Scientist: The target is a MarR-family DNA-binding transcriptional regulator from Alteromonadaceae.

Target sequence: MSSLTHSMQLILTLVKTQGQVLKPLESTLSVHGISFTEWLVMHRLYQSSDHTIKRVSLADAIGVTASGVTRLLLPMEKVGWVERVTNARDARVSLVRLTSGGLEAYQQATNSIEHAANRVTNMMNQQQVEQCMGLLSSLHLSAIDAAQLS

Starting nanobody, numbered sequentially along the chain: QVQLVESGGGLVQAGGSLRLSCAASGRTSSIYAMGWFRQAPGKEREFVAAISWIGGGTYYADSVKGRFTISRDNAKNTVYLQMNSLKPEDTAVYYCAALVWFGNIFRPEYYDYWGQGTQVTVSS

Predicted complex (target, then binder):
Amino acid sequence: MSSLTHSMQLILTLVKTQGQVLKPLESTLSVHGISFTEWLVMHRLYQSSDHTIKRVSLADAIGVTASGVTRLLLPMEKVGWVERVTNARDARVSLVRLTSGGLEAYQQATNSIEHAANRVTNMMNQQQVEQCMGLLSSLHLSAIDAAQLS
Amino acid sequence: QVQLVESGGGLVQAGGSLRLSCAASGRTSSIYAMGWFRQAPGKEREFVAAISWIGGGTYYADSVKGRFTISRDNAKNTVYLQMNSLKPEDTAVYYCAALVWFGNIFRPEYYDYWGQGTQVTVSS
């Protein structure tokens, strides 16, 4: 048993690649006092209507537990980047909103991280980046389907 | 913010065809995928079809495969659903939706933006 299947080799390559591409992004964001996970939270909120989503949806989007997202949000709330909002129709539903201060911090950091991302993909043209995204989308949906069936 | 406007619904006889359109405006550069969902009276909203904004992959519910075709026109930020060989059970309000975060394209709770809906009625 001297080698892994191509499927396992792909998975290991993804894990190693993630680690390498995140290093320059983290370094860039650290200048802004923002971790990559914090930027990811702000980006998810930015993409939503009124920059607001349910806390449970945010936890799912970031890939952490409900308690994990709560621990992440506490310091972000303290610095004024995010705020809690109650759902007018159901007060038991906890919402998270990006503040105007959070929006400003997110936009400034995003300008820097886009430059870093361009350097990370420098050896790929636009068509190759697009093809890679399509293949990763297929893998992502396959993994979701596999998890649901088990 | 993303705004979605559907058009093309109506009444059609079984075996007929309709073409639905969904025009997206606003912050359209954030869109990952667009999808069509439908809801019949007394039923839950169900997945019909989706198209990935990058890479162009298309996905269909088993109940519509071979009869429905989703396509897009990037120049107009418009998505189309060509519905052929329509059946009475296709009768529903059809909703266009936009996915702005990498997630489960088949589930409506992952879509952030929705159109107003357009009625499709297929008579026997």
């Amino acid at each position: 048993m001297s080698s892994l299947t191509h499927s396992m080799q792909l998975i290991l390559t993804l894990v190693k690649t993630q680690g390498q591409v995140l290093k320059p992004l983290e370094s860039t964001l650290s200048v802004h006092g923002i971790s990559f996970t914090e930027w990811l939270v702000m980006h998810r909120l930015y993409q939503s209507s009124d920059h607001t989503i349910k806390r449970v949806s945010l936890a799912d989007a970031i890939g952490v537990t409900a308690s994990g997202v709560t621990r992440l949000l506490l310091p972000m709330e303290k610095v004024g980047w995010v705020e809690r909002v109650t759902n007018a129709r159901d007060a038991r539903v906890s919402l998270v909103r990006l503040t105007s201060g959070g929006l400003e911090a997110y936009q400034q950091a995003t300008n820097s991280i886009e430059h870093a991302a361009n350097r990370v993909t420098n050896m790929m043209n636009q068509q190759q980046v697009e093809q890679c995204m399509g293949l990763l989308s297929s893998l992502h949906l396959s993994a979701i389907d596999a998890a649901q069936l088990s | 913010q993303v705004q979605l406007v559907e058009s093309g619904g109506g009444l059609v006889q079984a075996g007929g065809s309709l073409r639905l359109s969904c025009a997206a405006s606003g912050r359209t550069s954030s869109i990952y995928a667009m999808g069509w969902f439908r809801q019949a009276p007394g039923k839950e909203r169900e997945f019909v079809a989706a198209i990935s904004w990058i890479g162009g992959g298309t996905y269909y519910a088993d109940s519509v495969k071979g009869r429905f075709t989703i396509s897009r026109d990037n120049a107009k930020n418009t998505v189309y659903l060509q519905m052929n060989s329509l059946k009475p059970e296709d009768t529903a309000v059809y909703y266009c939706a936009a996915l702005v975060w990498f997630g489960n394209i088949f589930r409506p709770e992952y879509y952030d933006y929705w159109g107003q809906g357009t009625q499709v009625t297929v008579s026997s």

Colleague: All structures and binding outcomes here come from computation, and none is measured.

Scientist: The first variant makes I54L in CDR2 and D112E in CDR3. What do the original residues touch?

Colleague: Ile54 packs against the target's Glu130 and Met133, while Asp112 forms a salt bridge with target Arg44 and a hydrogen bond to Ser48. Predicted affinity falls sharply, and the variant has no reliable binding mode. Glutamate keeps the charge but may be too long for those partners, though the leucine could also be responsible. The starting design remains the reference, the best so far.

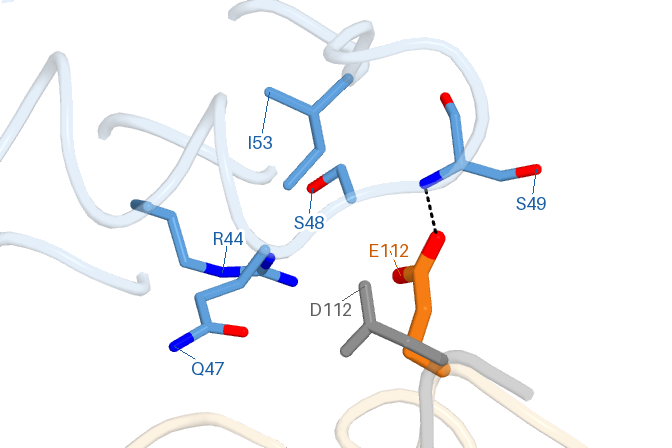
D112E near target Arg44 and Ser48, with the old side chain gray, the new one orange and target residues blue. Dashes in these pictures mark polar contacts in a single prediction; the text follows the consensus of the predictions, so the two can differ.

Scientist: What about I54S with F102G in CDR3?

Colleague: Besides Ile54, this replaces Phe102, which rests on target Ser137 and His140. Predicted affinity is far lower, and the binder's placement becomes uncertain. Both substitutions remove hydrophobic surface, and glycine may loosen the loop, but their effects can't be separated. Neither is kept.

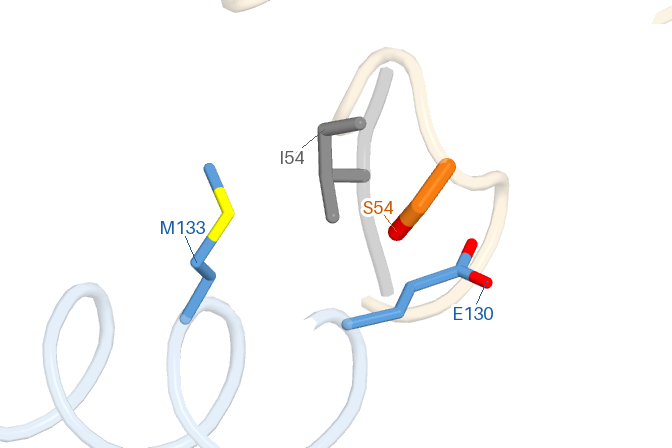
I54S beside target Glu130 and Met133, with the variant laid onto the reference pose.

Scientist: And Y113P, in CDR3?

Colleague: Tyr113 hydrogen-bonds to the backbone of target Gln47 and Ser49 and lies against Ser49. With proline, predicted affinity falls steeply and no dependable complex emerges. Proline donates no hydrogen bonds and restricts the backbone, which probably undoes this grip. Tyrosine stays.

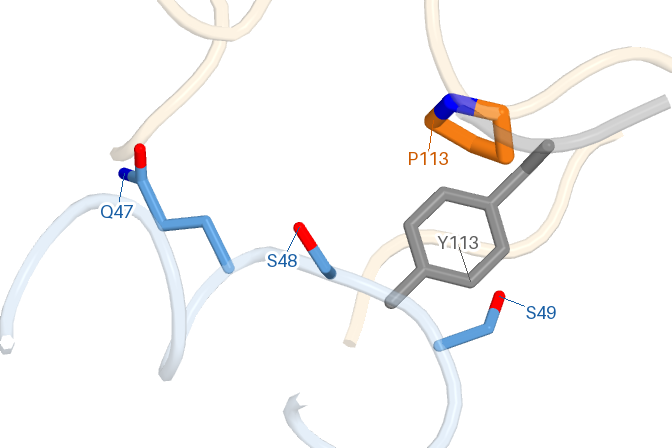
Y113P with target Gln47, Ser48 and Ser49.

Scientist: In CDR1, what happens with R27W and S30R?

Colleague: Arg27 lies against target Tyr46 and hydrogen-bonds to its backbone, while Ser30 only grazes target Gln47. Predicted affinity is much lower, with no trustworthy pose. Tryptophan may not reproduce that hydrogen bond, or arginine may crowd position 30. The reference stands.

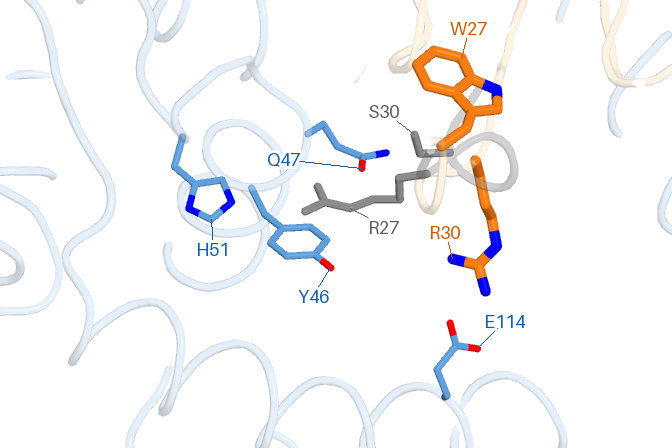
R27W and S30R near target Tyr46 and Gln47, with the variant laid onto the reference pose.

Scientist: Suppose CDR3 takes I105L and D112N.

Colleague: Ile105 sits on target Leu141, and Asp112 holds target Arg44 and Ser48. There is a large fall in predicted affinity, and the binding mode is unresolved. Asparagine has aspartate's shape without its charge, so losing the salt bridge is a plausible cause, although I105L may contribute. Both are dropped.

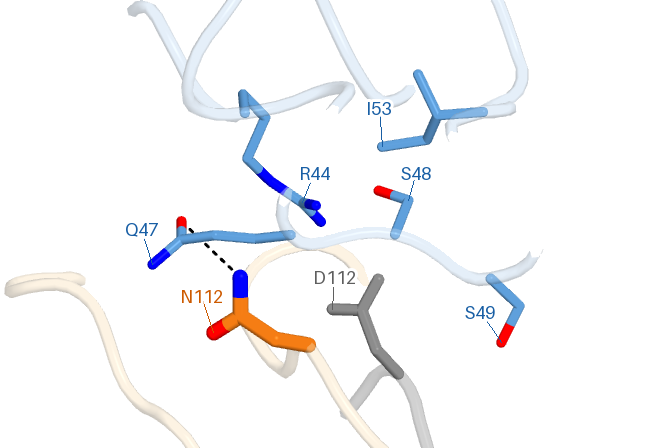
D112N with target Arg44, Ser48 and their neighbors.

Scientist: How does F102H do alone?

Colleague: It replaces the ring lying on target Ser137 and His140, and predicted affinity falls. His102 only brushes His140, suggesting that a more polar ring settles less well on this helix. The reference is unchanged.

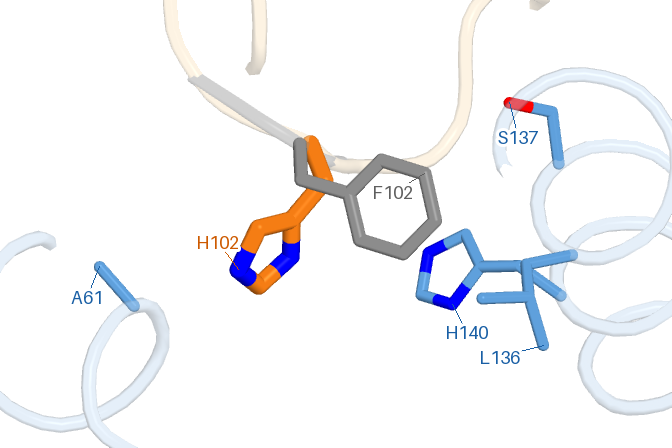
F102H near target Ser137 and His140.

Scientist: Take Y59R in CDR2 together with F102L.

Colleague: Tyr59 packs against target Leu141, and Phe102 against target Ser137 and His140. Predicted affinity rises, making this the reference. Arg59 keeps the Leu141 contact and adds a salt bridge to target Asp145, while Leu102 still covers His140. The binder's Ile54 leaves target Glu130 for Ser137 and a backbone hydrogen bond with Gly134, and its Phe106 meets target Ile144. The salt bridge is an appealing explanation, but the substitutions arrive together.

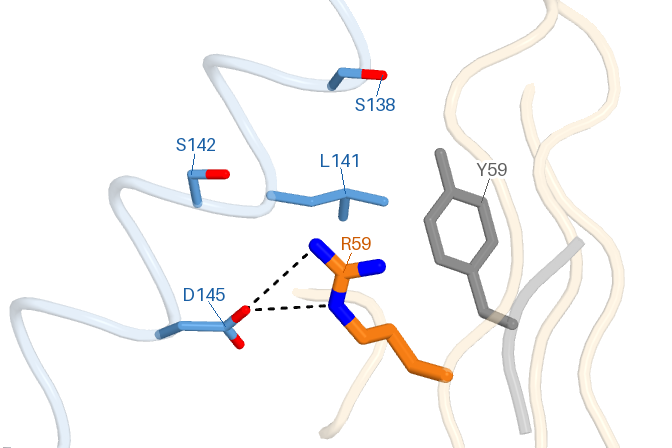
Y59R with target Leu141 and Asp145.

Scientist: What does I105P do on that background?

Colleague: Ile105 is in contact with target Leu141. Predicted affinity is essentially unchanged. Proline packs on the same leucine, so a compact nonpolar side chain seems sufficient and the loop apparently tolerates the constraint. The reference keeps isoleucine.

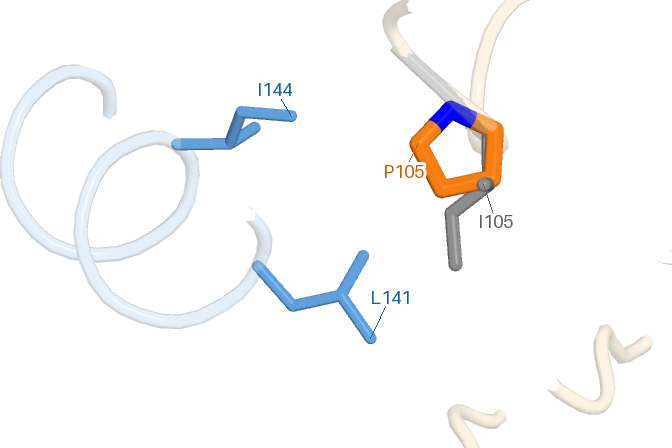
I105P beside target Leu141 and Ile144.

Scientist: And R59L?

Colleague: Arg59 lies on target Leu141 and pairs with Asp145. With leucine, predicted affinity is lower. Leu59 touches both residues but cannot form a salt bridge. The binder's Ile54 also loses target Gly134 and Ser137, although its Arg27 gains a hydrogen bond to target Tyr46. Positive charge at 59 probably matters, and arginine is retained.

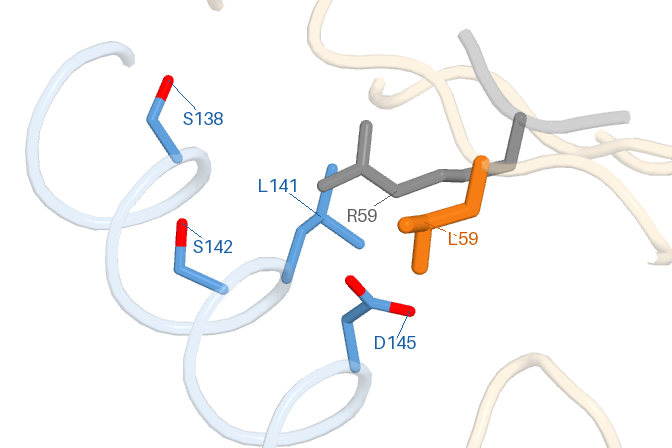
R59L with target Leu141 and Asp145.

Scientist: What comes of I54Y and G57N, both in CDR2?

Colleague: Ile54 has its backbone bond to target Gly134 and rests on Ser137, while Gly57 makes no lasting contact. Predicted affinity is higher, and this becomes the reference. Tyr54 packs against target Glu130 and Met133 instead. Asn57 hydrogen-bonds to target Ser138 and leans on it and Leu141. CDR2 appears to cover more of the helix, though neither substitution can claim the gain alone.

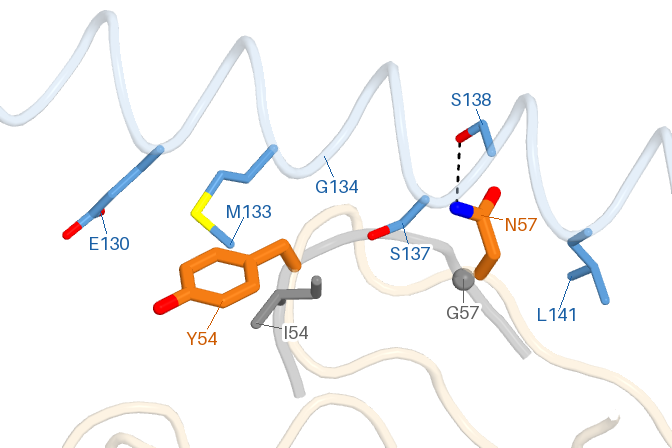
I54Y and G57N along the target stretch from Glu130 to Leu141.

Scientist: How about Y32D in CDR1 with G55T in CDR2?

Colleague: Tyr32 has no stable target contact, and Gly55 just skims target Gly134. Predicted affinity falls a long way. Asp32 finds no partner either, and Thr55 presses on Gly134. The binder's Asn57 stops packing on target Ser138, while its Leu102 reaches target Ser137. These contacts don't explain so large a loss. Perhaps the turn needs glycine, or Tyr32 supports the loops. Neither substitution carries forward.

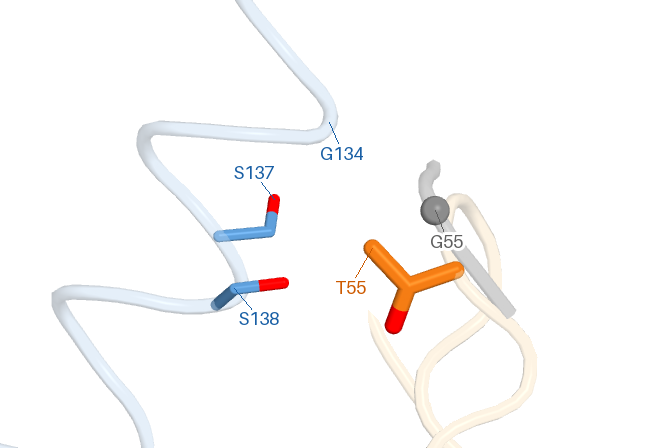
G55T near target Gly134, Ser137 and Ser138.

Scientist: What if Y54I restores isoleucine while N57Q lengthens the amide?

Colleague: Tyr54 covers target Glu130 and Met133, and Asn57 engages target Ser138 and Leu141. This pairing has lower predicted affinity. Gln57 keeps asparagine's contacts, but Ile54 reaches only Met133. That points tentatively to the lost ring, though glutamine's extra flexibility could also cost something. The reference holds.

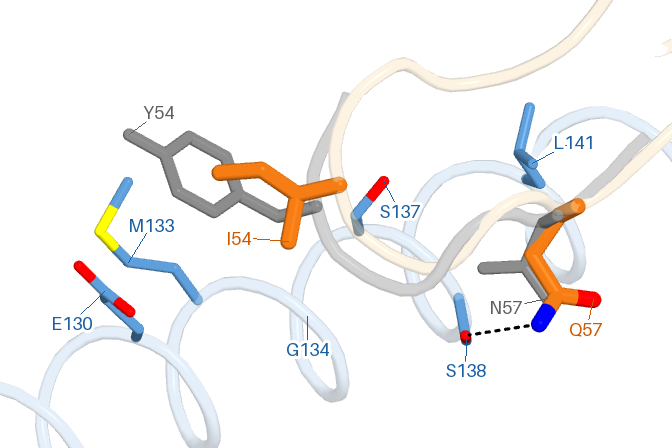
Y54I and N57Q with target Glu130, Met133, Ser138 and Leu141.

Scientist: What about S52Q in CDR2?

Colleague: Ser52 hardly reaches target Ser137. With glutamine, predicted affinity rises, giving a new reference. Gln52 hydrogen-bonds to the Ser137 backbone and packs against that residue and target Leu141. The binder's Phe106 also meets Leu141, while its Asn57 gives up packing on target Ser138. The longer side chain likely spans a gap that serine leaves open.

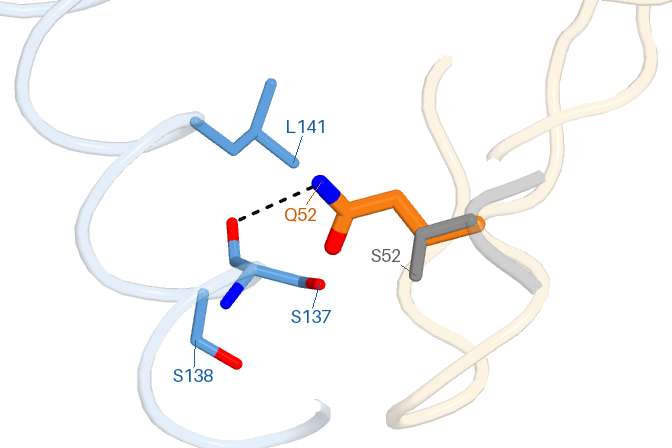
S52Q with target Ser137, Ser138 and Leu141.

Scientist: And Y54K?

Colleague: In this reference, Tyr54 packs on target Met133. Predicted affinity falls, even though Lys54 keeps that contact and forms a salt bridge with target Glu130. A flexible, probably exposed ion pair may be worth less than a broad ring against methionine. Tyrosine remains.

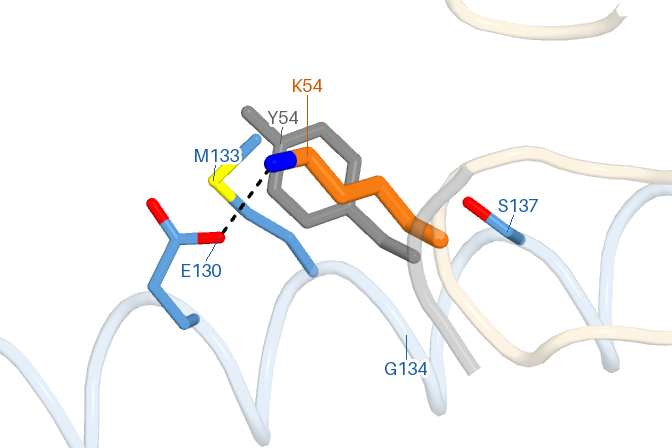
Y54K beside target Glu130 and Met133.

Scientist: What happens with S30F in CDR1 and D112H in CDR3?

Colleague: Ser30 is only in glancing contact with target Gln47, and Asp112 binds target Arg44 and Ser48. Predicted affinity comes out lower. Phe30 still scarcely meets Gln47. His112 packs against Arg44 and hydrogen-bonds to it, but the salt bridge and the Ser48 bond are gone. That is the likelier cause, though it isn't isolated. Both substitutions are discarded.

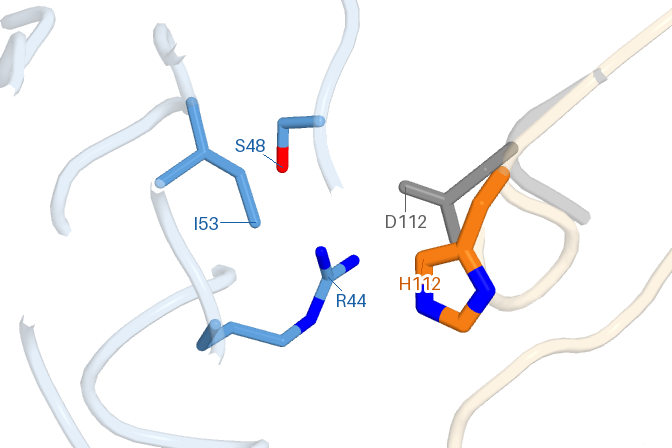
D112H with target Arg44, Ser48 and Ile53.

Scientist: Which design is best overall?

Colleague: The one carrying S52Q, I54Y, G57N, Y59R and F102L. Its predicted affinity is far higher than the starting design's, and its interface is modelled with confidence.

Its sequence is: QVQLVESGGGLVQAGGSLRLSCAASGRTSSIYAMGWFRQAPGKEREFVAAIQWYGGNTRYADSVKGRFTISRDNAKNTVYLQMNSLKPEDTAVYYCAALVWLGNIFRPEYYDYWGQGTQVTVSS

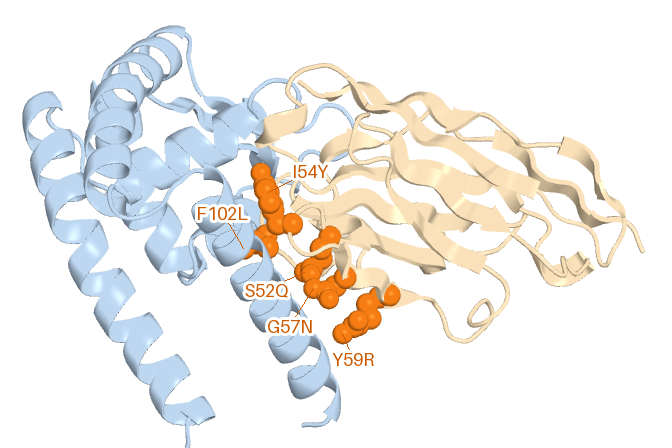
The whole final complex, with the target pale blue, the binder pale orange and side chains that differ from the start as orange spheres.

Scientist: So what does this target want from a binder?

Colleague: The predictions favor holding two regions. Around target residues 40 to 61, they favor the binder's short, acidic Asp112 facing Arg44 and Ser48, with Tyr113 bonding to the nearby backbone and Arg27 against Tyr46. The binder's Trp101 packs among target Leu40, His43, Arg44 and Ala61, its Val100 meets Gln47, and its Tyr110 bonds to Asp60, though those three positions are never varied.

Along the target helix from Glu130 to Asp145, they favor an aromatic ring at binder position 54 over Met133, amides at 52 and 57 for Ser137 and Ser138, and arginine at 59 for Asp145. Nonpolar side chains at 102, 105 and 106 cover target His140, Leu141 and Ile144.

They disfavor proline at 113, histidine at 102, leucine at 59 and lysine at 54, whose added salt bridge brings no benefit. Replacing Asp112, Arg27, Tyr32 or Gly55 also looks risky, although that evidence comes only from paired substitutions.